Biochemist: The target is beta-1,4-galactosyltransferase 7: SSWSENWQPQPVRPGAASGGRGDDVPGARTSLSWPLGRFNRASLINVGFLESGNDTDYVAMHDVDLLPLNEQLDYGFPEAGPFHVASPELHPLYHYKTYVGGILLLTKQHYEMCNGMSNRFWGWGREDDEFYRRIKGAGLQLFRPSGITTGYKTFHHLQDPAWRKRDQKRIAAQKQEQFKVDRDGGLNNVRYRIESRTALSVGGAPCTVLNILLDCDTSQTPWCTFG

The starting design is a 78-residue minibinder: MKRRAVFILAQNLDGYEDERFPLPPPLEITEDEVTVLTARPVRDADGRLRLIAYVTRINRAGGPSLTITRYEVDLPDR

The predicted pose of the binder on its target:
């Protein structure tokens, strides 16, 4: 079997910095101490790819909060091109034509052709939209399910408002960059450290949990910290 | 020939907005059987890490079936 790796930035703690504006996070303060970084989904996926073994043939980016409910879904090897399982016709929330988030399969070769995902997206959102542009720029054709009749009921979206808040904060420098194509980075320049590696078996399904510290270089992406 | 997938689940460990751990299910994917694991870590009031996981099995041999089973598993602290 192949292993899927956990990728997690360090716990985020409010800093002692004064004057913080926690528009969606009351009382939060900026801290520059390692390991204070905002969530970076794309970098963690890059790390998972880099830490996957040579015995795996393809990757499945899979949101943790989507449960498949339709047995006709195809998770197989995406030989012809990236295969978007949680397509706009099936995803419970996101229905725009260029959406490629949720659940997306690529061969390892195709992921390498894209140079992975951009490492410049900290906080929730837009890393998947940039990746769509990478798919197109690499000359790859995107594929999606056909014949699934359950529509927006195809997945159960795990929602718990008490713990689920999205980090949508955008400082001025980030607002200027969030729609730009990152032509420089991806698999080639993600910087991280592995804090721990834990092998588990859950209901007979093997999994590996990687606790990852992503390098938050504020000189390159000032928005990588809460502040 | 069997094809092997690595599932990549990206998650924040202790974000004030998300207390989740990216968790990886990897399993062999065949025409006849798919196992998908999704999971998120949580911290309890004592700061202990636990994994809330859902294992979905899709078995196409002999007719389609789908089951989802929820598990809680302790994670080692570090």
């Amino acid at each position: 079997s192949s292993w899927s790796e956990n990728w997690q930035p360090q716990p985020v703690r409010p800093g002692a910095a004064s004057g913080g504006r926690g528009d969606d996070v009351p009382g939060a303060r900026t801290s520059l101490s390692w390991p204070l970084g905002r969530f970076n989904r794309a970098s963690l996926i890059n790390v998972g790819f880099l830490e996957s073994g040579n015995d795996t043939d393809y990757v499945a980016m899979h949101d943790v909060d989507l449960l498949p409910l339709n047995e006709q879904l195809d998770y197989g090897f995406p030989e012809a091109g990236p295969f978007h399982v949680a397509s706009p016709e099936l995803h419970p929330l996101y229905h725009y034509k260029t959406y490629v988030g949720g659940i997306l399969l690529l061969t390892k070769q195709h992921y390498e052709m894209c140079n992975g995902m951009s490492n410049r997206f900290w906080g929730w959102g837009r890393e998947d939209d940039e990746f769509y542009r990478r798919i197109k720029g690499a000359g790859l054709q995107l594929f999606r399910p056909s014949g699934i009749t359950t529509g927006y009921k195809t997945f159960h979206h795990l929602q718990d408002p008490a713990w689920r808040k999205r980090d949508q904060k955008r400082i001025a420098a980030q607002k200027q960059e969030q729609f730009k194509v990152d032509r420089d980075g991806g698999l080639n320049n993600v910087r991280y450290r592995i804090e721990s590696r834990t092998a588990l078996s859950v209901g007979g399904a093997p999994c590996t949990v990687l606790n990852i510290l992503l390098d938050c270089d504020t000189s390159q992406t000032p928005w990588c910290t809460f502040g | 020939m069997k094809r092997r997938a690595v599932f990549i689940l990206a998650q924040n460990l202790d974000g004030y907005e998300d207390e989740r751990f990216p968790l990886p299910p990897p399993l062999e994917i065949t025409e006849d059987e798919v196992t998908v694991l999704t999971a998120r870590p949580v911290r309890d009031a004592d700061g202990r890490l636990r994994l809330i996981a859902y294992v979905t099995r899709i078995n196409r041999a002999g007719g389609p079936s789908l089951t989802i089973t929820r598990y809680e598993v302790d994670l080692p602290d570090r």

How does it sit?

Structural biologist: Every structure and outcome here is a computed prediction, not a laboratory measurement. The binder's first strand pairs with the backbone of target D57 to H62, while its second runs past target P206 and V209. Three more strands cover the regions around target L67 and V202.

Biochemist: Binder P22, in the second strand, only grazes target L44. Is binding better after P22A, or not?

Structural biologist: Predicted to be better, yes, so the swap stays. The binder shifts, and A22 brushes target V209 and L210. Such faint contacts explain little, but removing proline frees a backbone NH, which may suit strand pairing.

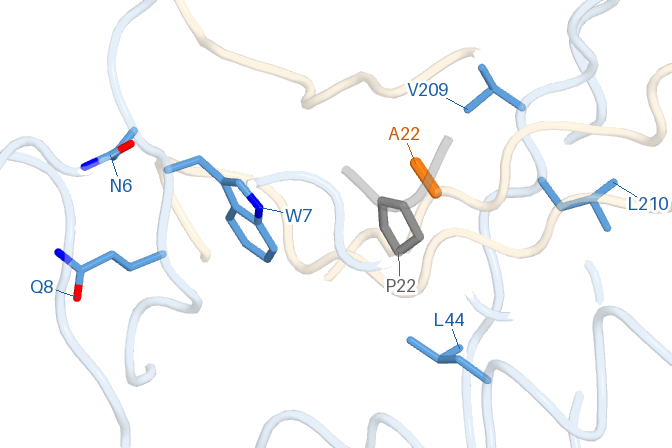
P22A near target L44, V209 and L210, with the old side chain gray, the new one orange and target residues blue. Only one of the repeated predictions is pictured each time, with dashes for its possible hydrogen bonds; the text goes by what most predictions agree on, which may be fewer bonds.

Biochemist: Further along, binder L27 rests against target P206. How does L27P affect recognition?

Structural biologist: Predicted recognition suffers, so leucine remains. P27 still meets target P206, but the pose moves, perhaps because proline constrains the strand.

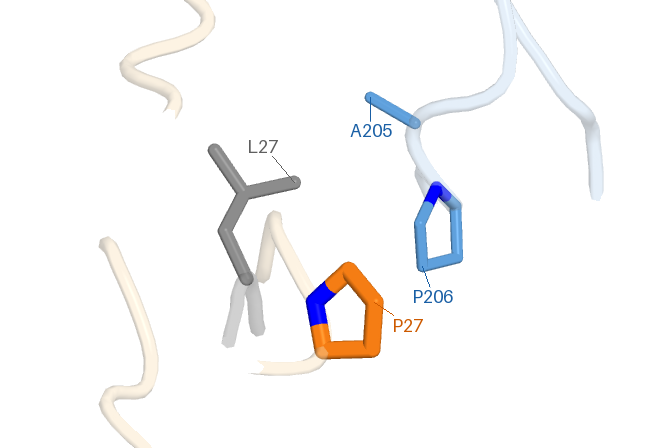
L27P beside target A205 and P206.

Biochemist: Binder P26 skims target T56 and P206. True or false: compared with the best design so far, P26I changes binding very little.

Structural biologist: False; predicted binding improves, and I26 is kept. It settles against target T56, and the repositioned binder gains contact with target W163 and V202. Isoleucine's branched, strand-friendly side chain probably fits better.

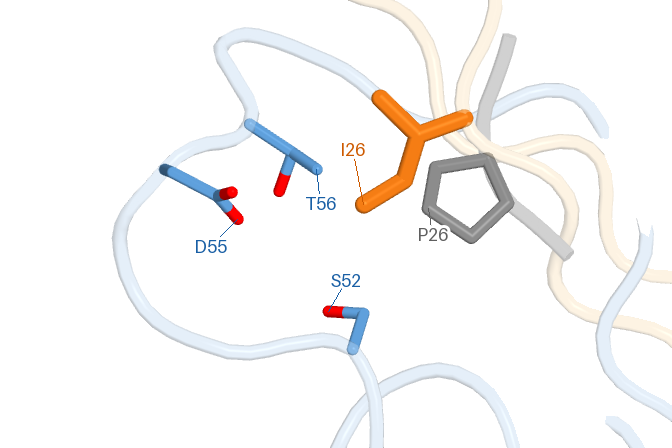
P26I with target S52, D55 and T56.

Biochemist: Binder F21, also in the second strand, lies against target V209 and N211. Is binding better after F21N?

Structural biologist: No, it's predicted to be worse, so F21 stays. The pose changes, and N21 only grazes target L44. A small polar amide probably cannot replace the ring's broad packing surface.

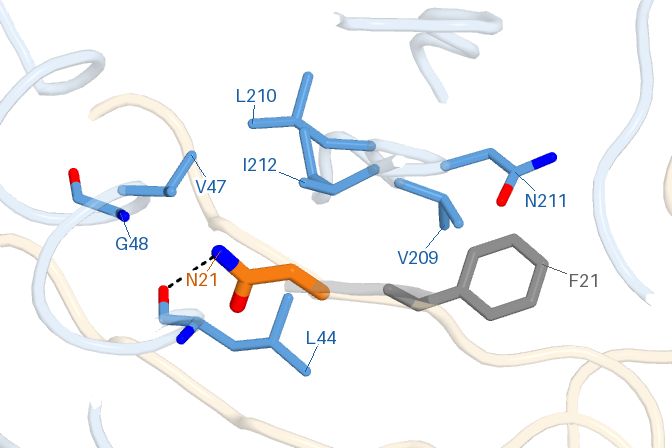
F21N with target L44, V209 and N211.

Biochemist: Next door, binder R20 touches target L44, hydrogen-bonds to the G37 backbone and pairs backbones with I212. Could you help me understand the effect of R20Q?

Structural biologist: Modelled recognition improves, and Q20 carries forward. It keeps the target L44 and I212 contacts, meets F39 and hydrogen-bonds to the R38 and N40 backbones. Glutamine both donates and accepts hydrogen bonds, which may suit this target loop.

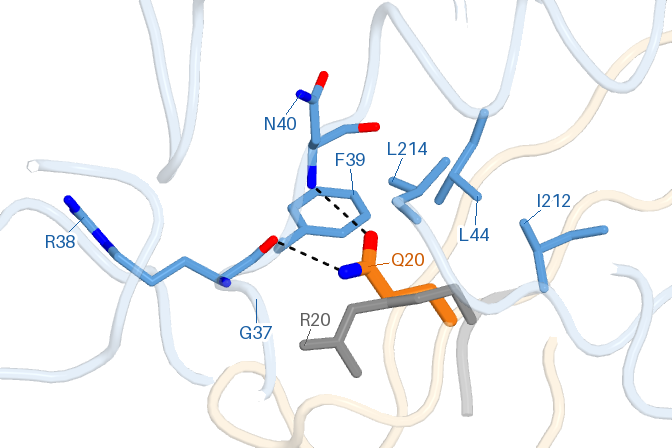
R20Q beside target G37 to N40, L44 and I212.

Biochemist: Binder loop residue D18 contacts target L36 and F226, and binder F21 still covers target V209 and N211. True or false: D18W+F21I makes little difference.

Structural biologist: False; predicted binding deteriorates, and neither is kept. W18 retains only target L36, while I21 makes just glancing contacts. Losing the F21 ring may matter again, but the two effects can't be separated.

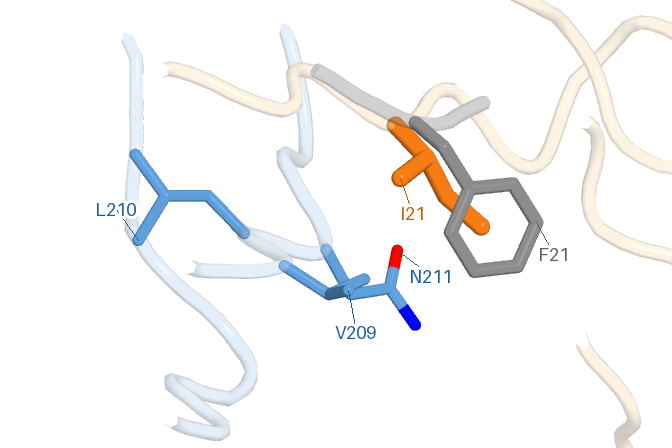
F21I with target V209, L210 and N211.

Biochemist: Binder A22 now touches target L44 and pairs backbones with L210. Does A22W make binding better?

Structural biologist: No, the prediction is far worse, so alanine stays. W22 keeps that pairing and meets target G48 and L210, but binder Q20 loses its bond to target N40, and binder R3 its salt bridge to target D57. The bulky ring probably crowds the interface.

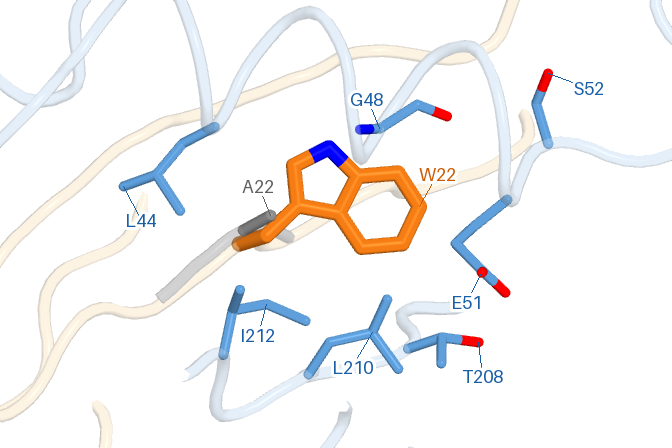
A22W among target L44, G48 and L210.

Biochemist: Binder loop residue D14 skims target A162 to K165, while binder I26 sits against target T56. What does D14F+I26P do to recognition?

Structural biologist: It suffers in the prediction, and both swaps are dropped. F14 meets target W163, which binder R40 lets go, and P26 hardly reaches target T56. Proline's earlier showing makes it a suspect, though F14 may contribute.

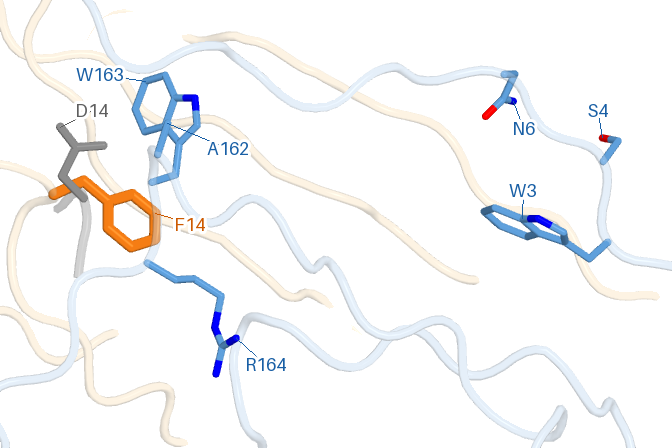
D14F near target A162, W163 and R164.

Biochemist: Back to binder F21, on target V209 and N211, and binder A22, on target L44 and L210. True or false: F21N+A22D leaves binding much the same.

Structural biologist: False; predicted binding deteriorates sharply, so neither stays. The binder moves, N21 has no lasting contact, and the backbone pairing with target L210 disappears. F21N alone costs less in an earlier design, suggesting that a charge beside these leucines adds harm.

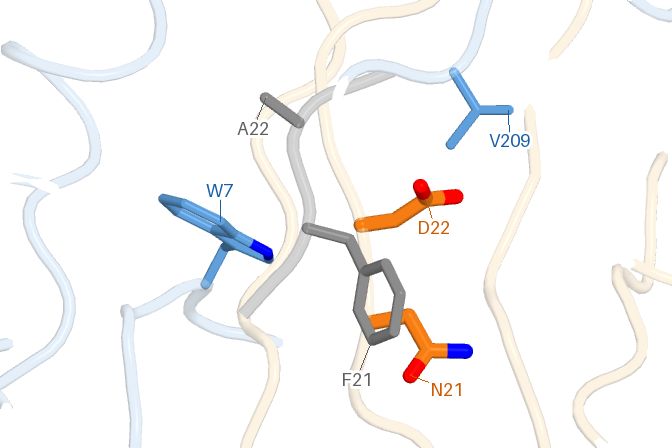
F21N+A22D near target W7 and V209, with the old binder laid onto the new pose.

Biochemist: Binder F7, in the first strand, nestles against target A60, H62 and Y75, while binder loop residue E19 has no consistent partner. Is binding better after F7R+E19Q?

Structural biologist: No, it's predicted to be far worse, and both are discarded. R7 keeps target A60 and H62 but loses Y75, and binder I8 loses target F49. Q19 merely brushes target N211 and I212. I suspect the exchange of an aromatic ring for a charge, though no design isolates it.

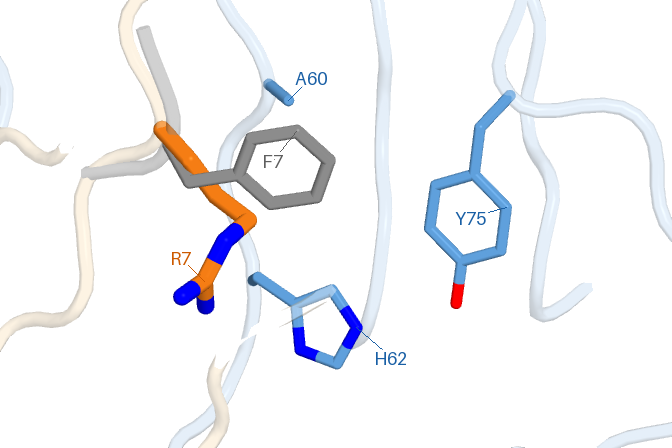
F7R with target A60, H62 and Y75.

Biochemist: In the binder's loop, E17 just reaches target F226. How does recognition respond to E17D?

Structural biologist: It looks essentially the same in the model, so E17 remains. D17 makes fuller contact with target F226, but shortening the side chain while keeping its charge seems to matter little.

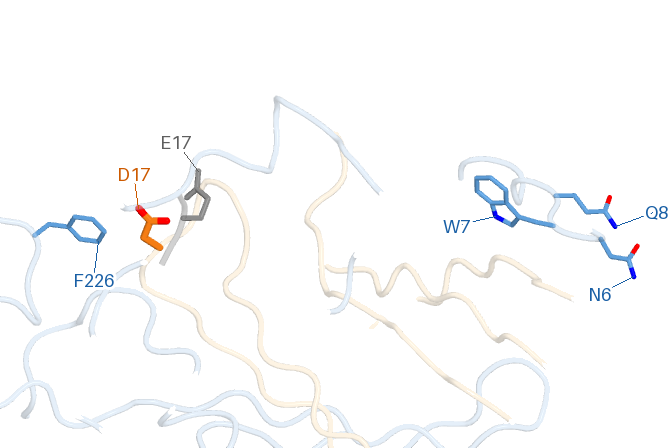
E17D near target W7 and F226.

Biochemist: Binder R4, in the first strand, forms a salt bridge with target D55 and backbone bonds with D57 and Y58. True or false: R4W hardly changes binding.

Structural biologist: False; predicted binding deteriorates greatly, so R4 stays. W4 lies against target Y58 and A60 in a shifted pose, with those polar links gone, and binder R3 loses its salt bridge too. Hydrophobic contact apparently cannot make up for them at this acidic patch.

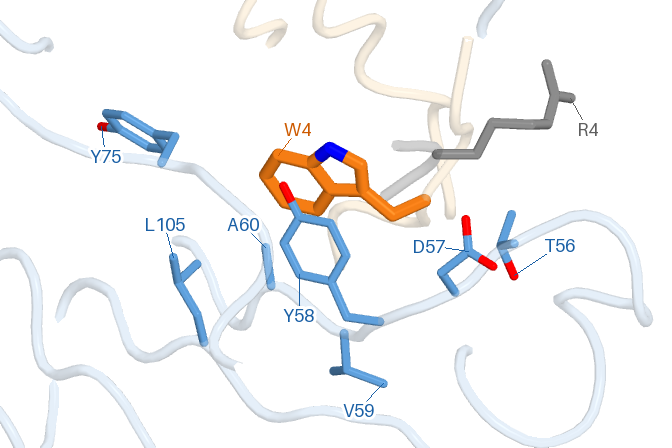
R4W with target D57, Y58 and A60.

Biochemist: Binder P24, in the second strand, contacts target G48, T208 and L210. Binder V73, in the fifth, touches target L200. Is binding better after P24L+V73F, or not?

Structural biologist: Better, yes, by prediction, and both carry forward. L24 fits against target G48, E51 and L210 and pairs backbones with T208, while binder I26 now pairs with target P206. F73 spans target L200 and V202. Longer strand pairing and broader packing could each help, so neither swap gets sole credit.

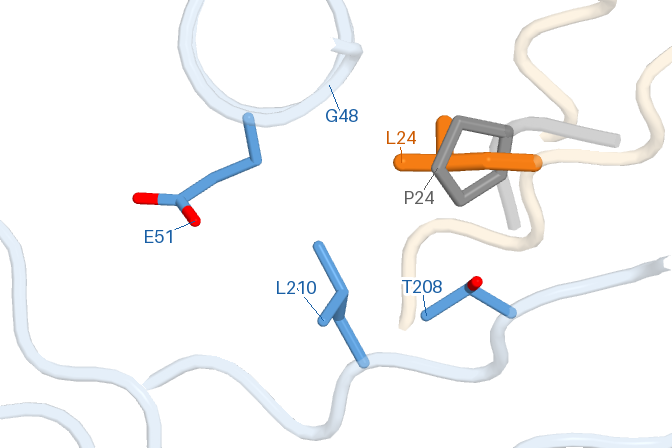
P24L among target G48, E51, T208 and L210.

Biochemist: Binder loop residue Y16 leans on target R166 and hydrogen-bonds to its backbone. What is the effect of Y16F on recognition?

Structural biologist: Predicted recognition is essentially unchanged, and Y16 stays. Lacking the hydroxyl, F16 finds no stable contact, which suggests that this link contributes little.

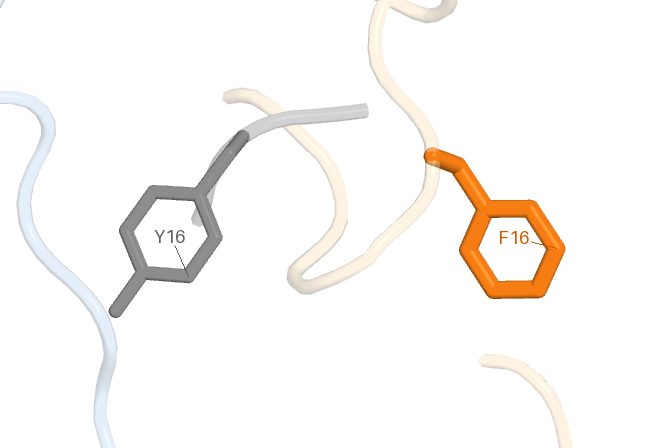
Y16F, with the old binder laid onto the new pose and no target residue close enough to draw.

Biochemist: Binder F73 covers target L200 and V202. True or false: against the best design so far, F73I changes binding very little.

Structural biologist: True, as modelled, so F73 remains. I73 keeps both contacts and adds target S2, so an aromatic ring seems unnecessary here.

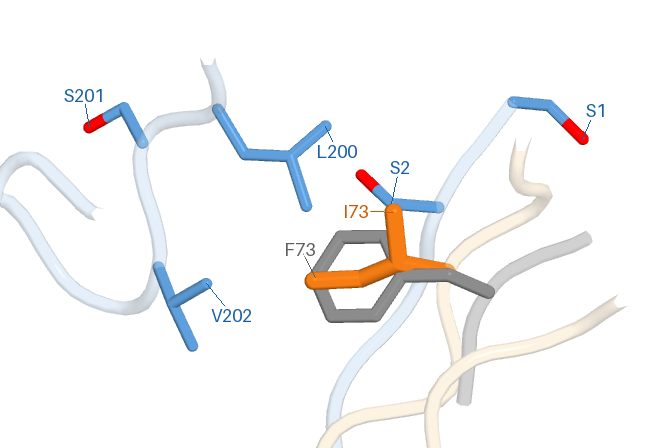
F73I with target S2, L200 and V202.

Biochemist: Which design is best overall?

Structural biologist: The one carrying R20Q+A22 from P22A, along with P24L+P26I+V73F: MKRRAVFILAQNLDGYEDEQFALLPILEITEDEVTVLTARPVRDADGRLRLIAYVTRINRAGGPSLTITRYEFDLPDR

It is predicted to bind far better than the start, with a confidently modelled interface.

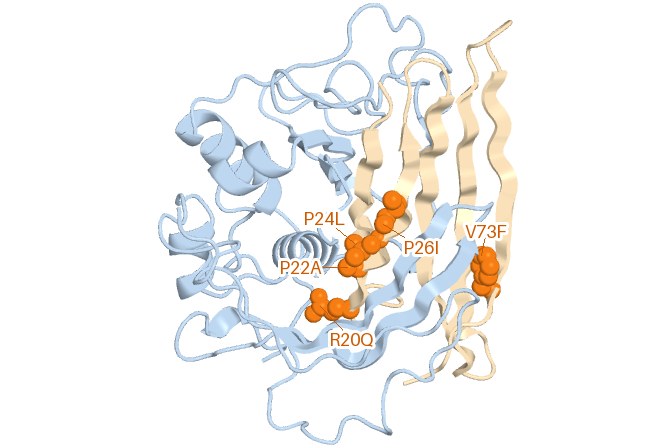
The final complex, with the target pale blue, the binder pale orange and side chains that differ from the start as orange spheres.

Biochemist: So what does this target want from a binder?

Structural biologist: The predictions favor two binder strands pairing with its backbone, one along target D57 to H62 and the other along P206 to I212. On the first, they favor positively charged R4 beside target D55, with hydrophobic V6, F7 and I8 supplying the packing. On the second, they favor a hydrogen-bonding amide at 20, an aromatic ring at 21, a small, uncharged residue at 22, and aliphatic side chains at 24 and 26. At binder position 73, phenylalanine and isoleucine serve about equally, and loop positions 16 and 17 tolerate conservative swaps.

They disfavor proline at the second-strand positions tried, bulk or probably charge at 22, and designs that give up binder R4, F7 or F21.